Student: The target is an NAD(P)-binding domain-containing protein from an unclassified Ustilago.

Its sequence is: MSSTPLSIFVIRGHGKVALHFTRQAAARGHKIFSMIRQPEHASDLPSGPTSDSVQPVIASLEQSSVSDIASLFTKYSPNIILFSAGAGGKGGPERTKTVDEHGAIKVFDVFKLLS

The starting nanobody, numbered sequentially like the target, is: QVQLVESGGGLVQAGGSLRLSCAVSGRTSNIYNMGWFRQAPGKEREFVATIIPAFGFTLYADSVKGRFTISRDTAKNMVFLQMNSLKIEDTALYYCAVSQSRFIFDIPGPGNYDYWGQGTQVTVSS

Co-folded model of the target and the binder:
Amino acid sequence: MSSTPLSIFVIRGHGKVALHFTRQAAARGHKIFSMIRQPEHASDLPSGPTSDSVQPVIASLEQSSVSDIASLFTKYSPNIILFSAGAGGKGGPERTKTVDEHGAIKVFDVFKLLS
Amino acid sequence: QVQLVESGGGLVQAGGSLRLSCAVSGRTSNIYNMGWFRQAPGKEREFVATIIPAFGFTLYADSVKGRFTISRDTAKNMVFLQMNSLKIEDTALYYCAVSQSRFIFDIPGPGNYDYWGQGTQVTVSS
Repeated sequence: MSSTPLSIFVIRGHGKVALHFTRQAAARGHKIFSMIRQPEHASDLPSGPTSDSVQPVIASLEQSSVSDIASLFTKYSPNIILFSAGAGGKGGPERTKTVDEHGAIKVFDVFKLLS
Repeated sequence: QVQLVESGGGLVQAGGSLRLSCAVSGRTSNIYNMGWFRQAPGKEREFVATIIPAFGFTLYADSVKGRFTISRDTAKNMVFLQMNSLKIEDTALYYCAVSQSRFIFDIPGPGNYDYWGQGTQVTVSS
């Protein structure tokens, strides 16, 4: 491999932009921990070169405490955290500000505490 | 702390091509997301394209998909936008932007980007 594989924790992993990202990153040999709320959505996650490339993590951002999210980041120790809760290219950038902003702040605060 | 300088804009006929460049200097370690935005007179700044180099991920606005290509030269700290099949509607001031955060959110949104260039003008004539 020409570079060290990275690990990415993807918040709201069942979203369209998140799935698109996961497909590309897994295809390039990176490890994806995809956080999804519903176990049945795991079958929608893209595959990578191995069965371990994309790993579902069942959790709810809305129902998780800061401590719960911190525990997930400690457990998986990702290099990068991706939070794509918005509409991506299809839904427009202005549509998702308030709800996604609160979730993003929670994740950002946890990431800063663990850094 | 990070400076961005766009170049390569100009006047071009519809159907023509231009290549925009963005030179990134200063404290350039840990740049995780790079993108292009544009703003036409009287309109809001809109997303054009982004690249997350560590993963090779790219995303394009629907209006430019298939015509524009974003790319990066890591060794030179450069990001490029190849614009083909230009339309009059592509006329705008084009901005380069980068983020130094490992937390990447709302990829097409401007809030994910910490630093912005001054812009380079692209004018497409009929």

Tutor: All structures and outcomes here are a model's predictions, plausible but not confirmed by measurement.

Student: What does F55W/R102V do to the nanobody?

Tutor: The start has no reliable pose, so neither F55 in CDR2 nor R102 in CDR3 has assignable contacts. The pair is predicted to diminish binding. The variant cannot be placed reliably either, leaving the cause open.

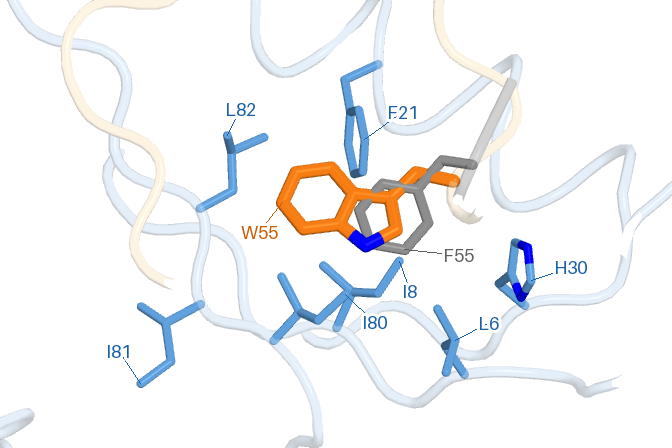
F55W near target F21, H30 and I80, with the old side chain gray, the new one orange and target residues blue. The close-ups each come from a single predicted structure, whose polar contacts are dashed; the text follows the consensus of the predictions, so the two can differ.

Student: And F103E, in CDR3?

Tutor: The partners of F103 are likewise uncertain. This mutation is computed to be unfavorable, and the pose remains unresolved. Trading an aromatic ring for a charge may remove a useful hydrophobic surface.

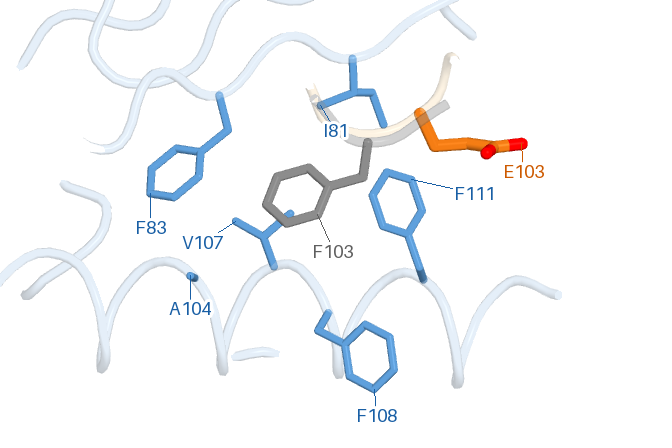
F103E with target I81, F83, V107, F108 and F111.

Student: What about Y32F, in CDR1?

Tutor: Again, there are no dependable contacts to start from. Predicted binding is essentially unchanged, so the start remains the current lead. With the pose still unsettled, this says little about the hydroxyl's role.

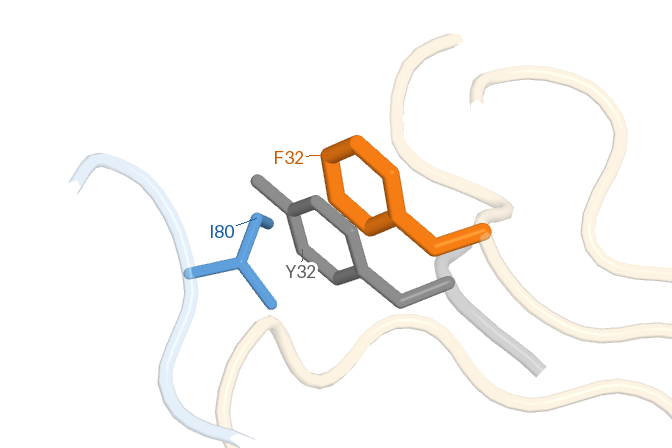
Y32F beside target I80.

Student: How does L59N, in CDR2, fare?

Tutor: L59 cannot be placed against the target with confidence. The mutation is predicted to boost binding, and this variant becomes the current lead. A credible pose emerges, yet N59 only grazes target V17. A polar residue may suit a largely exposed position, but the contacts do not explain the gain.

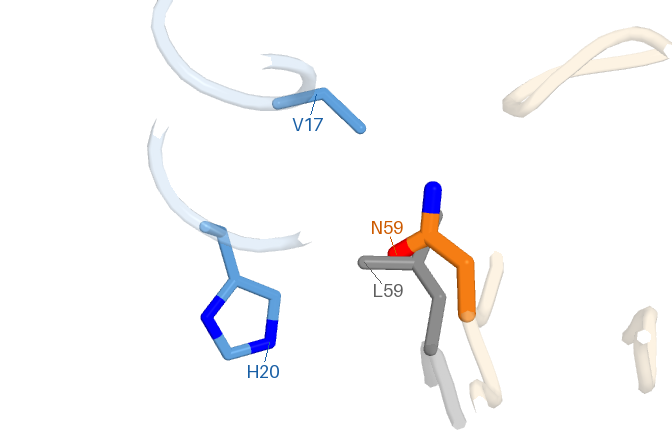
L59N near target V17 and H20.

Student: What happens with R102Q/F103Y?

Tutor: Binder R102 hydrogen-bonds to the backbone of target P78 and N79, pairs backbone to backbone with I81, and rests against F111. Binder F103 sits among target I81, F83, V107, F108 and F111. Together the mutations are computed to be strongly unfavorable, and the pose becomes unreliable. A hydroxyl could be costly in that hydrophobic patch, though neither mutation can be blamed alone.

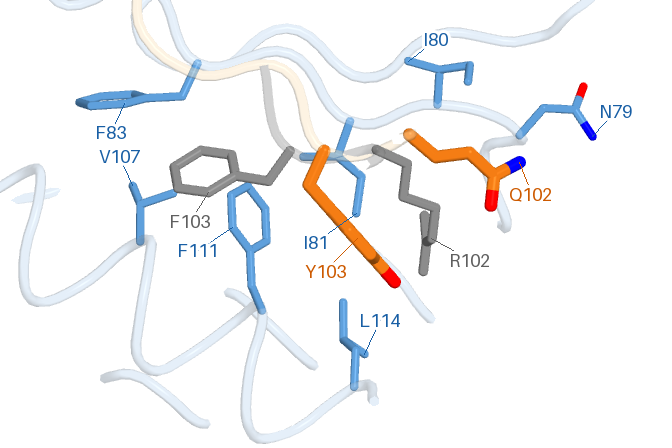
R102Q/F103Y with target N79, I81, F83, V107 and F111.

Student: And N59L/I107D?

Tutor: Binder N59 brushes target V17, while I107 in CDR3 has no consistent partner. The pair is computed to be about neutral and is not carried forward. Neither new residue holds a contact. Elsewhere, binder F57 gains packing against target Q24, and binder F103 loses it against target F83. Since asparagine was preferred to leucine at 59, the two mutations may offset each other.

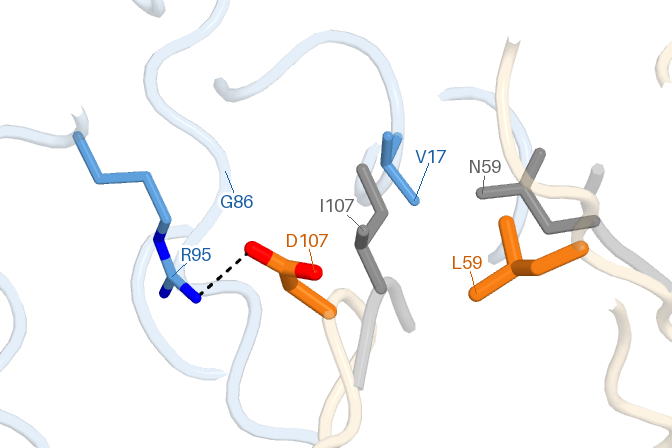
N59L/I107D with target V17, G86 and R95.

Student: What does F55V do?

Tutor: Binder F55 lies against target L6, I8, F21, H30 and I80, with a backbone hydrogen bond to R28. Valine is predicted to boost binding greatly and joins N59 in the current lead. It touches target I8, F21 and A25, and its backbone bonds to H30. Its neighbors also engage: binder F57 packs against target Q24, the backbone of binder T58 bonds to that same glutamine, and binder N59 bonds to target H20. The smaller side chain probably lets CDR2 settle along the helix, outweighing a few lost CDR3 contacts.

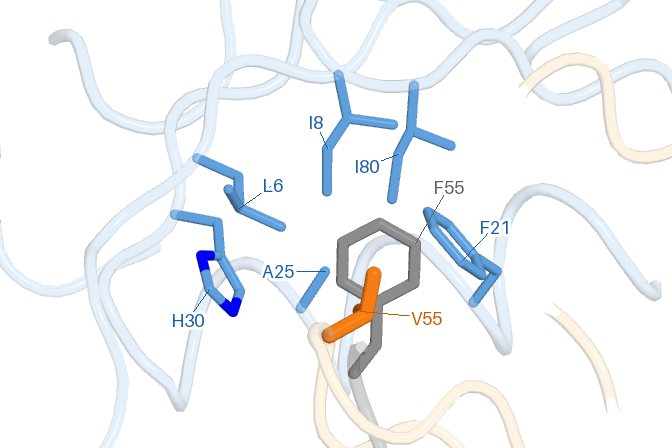
F55V among target I8, F21, A25 and H30.

Student: What about V55L at the same position?

Tutor: V55 has those contacts with target I8, F21 and A25. Leucine is computed to be highly unfavorable, so valine stays. L55 reaches the same residues phenylalanine did, and the pose shifts. The hydrogen bonds from binder T58 and N59 disappear, as does the packing of binder I52 against target F21. A longer side chain seems to gain contacts at the expense of the surrounding loop.

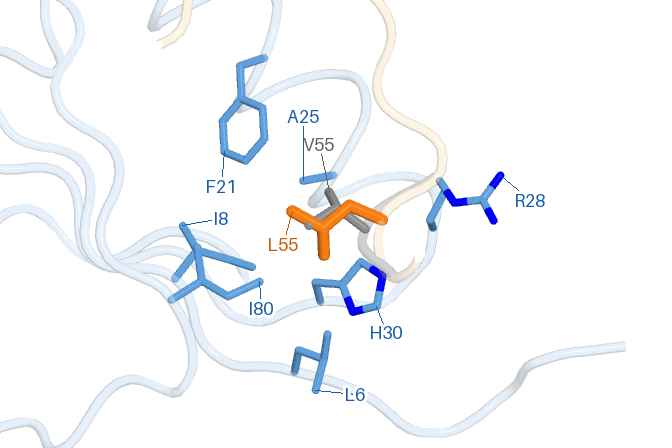
V55L among target L6, I8, F21, R28, H30 and I80.

Student: And F57Y, also in CDR2?

Tutor: Binder F57 rests on target H20, F21 and Q24. Adding the hydroxyl is predicted to diminish binding sharply. Tyrosine keeps those partners, but binder N59 loses its bond to target H20. New contacts elsewhere, including a salt bridge from binder E44 to target K90, do not compensate. The hydroxyl may be awkward to accommodate, though the contacts hardly explain so large an effect.

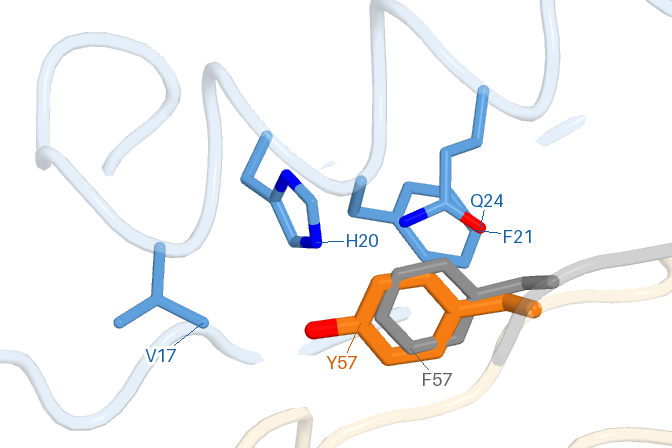
F57Y against target V17, H20, F21 and Q24.

Student: How does N59L/R102G compare with the current lead?

Tutor: Binder N59 touches and hydrogen-bonds to target H20, while binder R102 bonds to the backbone of target P78 and I81. This variant is computed to be unfavorable. L59 only skims H20, and G102 keeps just the I81 backbone pairing. Binder I52, F105 and I107 also lose packing. The missing hydrogen bonds or glycine's flexibility could be responsible, but the effects cannot be separated.

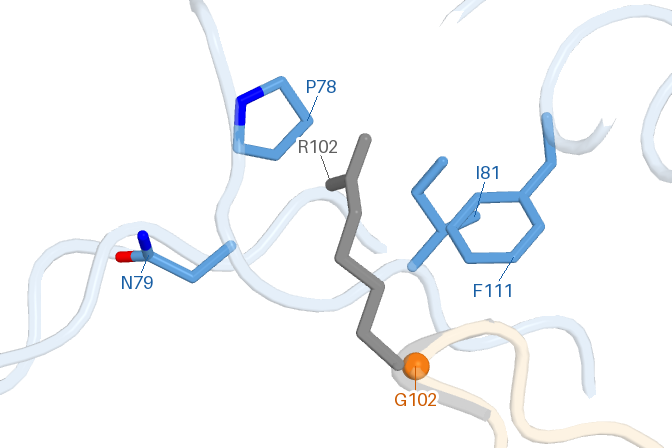
R102G with target P78, N79, I81 and F111.

Student: What about R102V by itself?

Tutor: It replaces the same arginine, bonded to target P78 and I81. Valine is predicted to diminish binding severely, and no trustworthy pose remains. Branching next to the backbone may crowd this spot, but valine usually suits strand pairing, so that explanation is tentative.

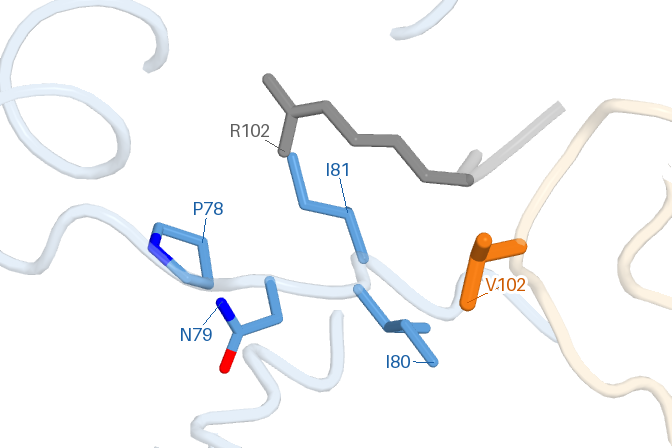
R102V laid onto the earlier design's pose, with target P78, N79, I80 and I81.

Student: What does V55N/T58S do?

Tutor: Binder V55 nestles against target I8, F21 and A25, and the backbone of binder T58 bonds to target Q24. The combination is computed to be very unfavorable. In a shifted pose, N55 touches target F21, Q24 and A25 and hydrogen-bonds with F21 and R28, while S58 has no lasting contact. An amide may be a poor match for this hydrophobic site, although the serine could contribute too.

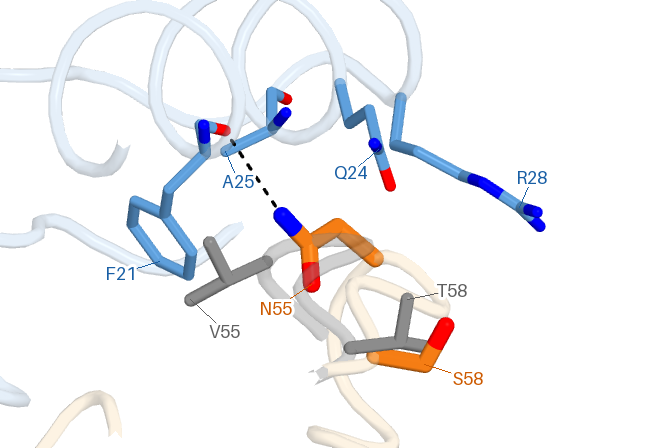
V55N/T58S with the old binder laid onto the new pose, near target F21, Q24, A25 and R28.

Student: And R102S?

Tutor: In the current lead, R102 still bonds to the backbone of target P78 and I81. Serine is predicted to boost binding, so it is carried forward with V55 and N59. It keeps the I81 pairing and packs against target I80, although binder N59 loses its bond to target H20 and binder F105 its contact with target F108. A small, unbranched side chain may fit beside the strand without being as flexible as glycine.

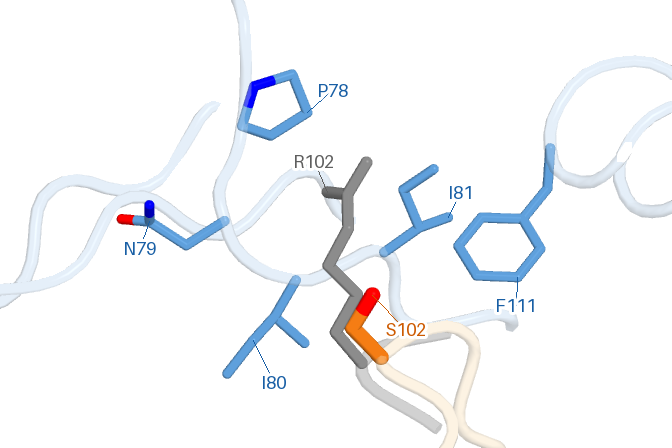
R102S beside target P78, N79, I80 and I81.

Student: What about its neighbor, with S101Y?

Tutor: Binder S101 makes only glancing contact with target F111. Tyrosine here is computed to be strongly unfavorable. It packs against target F108, and the pose moves. CDR3 gains some contacts, but binder Y32, I52 and A54 lose theirs with target I80, F21 and H30, respectively. The bulky ring probably levers the other loops out of place.

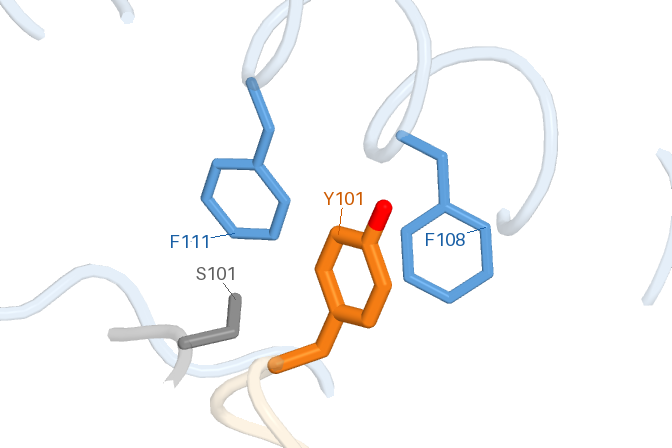
S101Y near target F108 and F111.

Student: How does D106F, further along CDR3, turn out?

Tutor: Binder D106 touches target V17 and S84, and hydrogen-bonds to S84 and the backbone of A85. The mutation is predicted to diminish binding. Phenylalanine spreads over target V17, A18, F21, L82, F83 and S84 and pairs with the F83 backbone, but the bonds to S84 and A85 are gone. Those polar interactions appear to be worth more than the added packing.

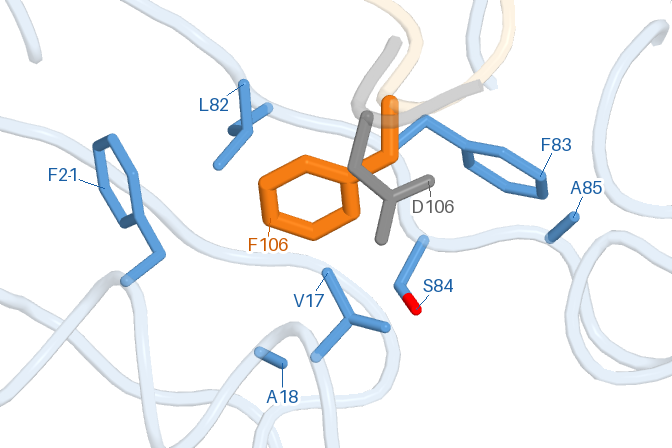
D106F among target V17, F21, F83, S84 and A85.

Student: And N59Q/I107S?

Tutor: Binder N59 lightly touches target V17, and binder I107 just reaches target A85. The pair is computed to be favorable and enters the current lead. Q59 and S107 make the same faint contacts, so these do not explain the gain. Replacing an exposed hydrophobic residue may help, but neither mutation can take the credit alone.

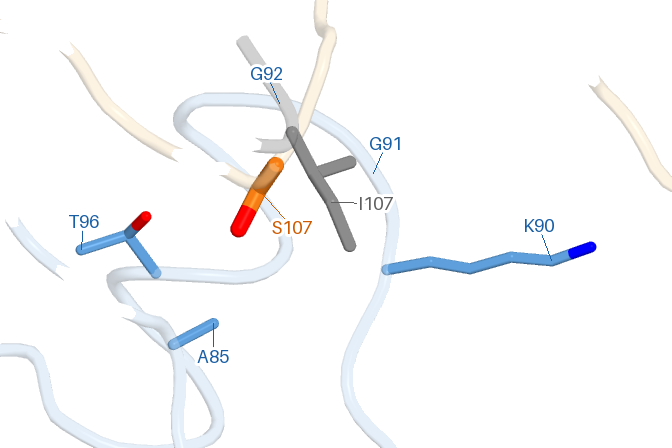
I107S near target A85, K90, G91, G92 and T96.

Student: Which design is best overall?

Tutor: The one carrying F55V/L59Q/R102S/I107S, a set predicted to boost binding greatly over the start, with a confidently modelled interface.

Its sequence is: QVQLVESGGGLVQAGGSLRLSCAVSGRTSNIYNMGWFRQAPGKEREFVATIIPAVGFTQYADSVKGRFTISRDTAKNMVFLQMNSLKIEDTALYYCAVSQSSFIFDSPGPGNYDYWGQGTQVTVSS

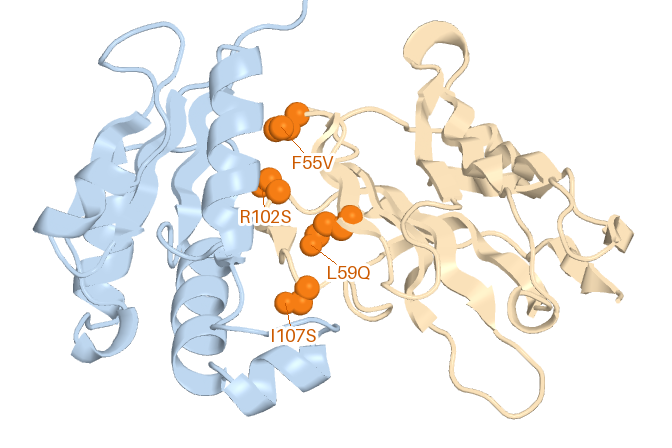
The final complex, with the target pale blue, the binder pale orange and side chains that differ from the start as orange spheres.

Student: So what does this target want from a binder?

Tutor: The predictions favor a CDR3 that pairs with the target's strand, joining the backbones of binder S102, I104 and D106 to target I81 and F83. Hydrophobic side chains flank that pairing: binder F103 meets target I81, F83, V107, F108 and F111, while binder Y32, I104 and F105 together cover target I80, L82 and F83. Aspartate at binder 106 adds hydrogen bonds to target S84 and A85.

In CDR2, they favor compact, nonpolar valine at 55 and phenylalanine at 57, gathered with binder I52 around target F21, while the backbone of binder A54 bonds to target H30. Serine is preferred at binder 102, and polar residues suit the peripheral positions 59 and 107, at least as a pair.

They disfavor larger side chains at binder 55, tyrosine at 57 or 101, valine at 102, glutamate at 103 and phenylalanine at 106. Above all, the predictions favor side chains that let both loops sit on the target together, even when a bigger residue would touch more of it.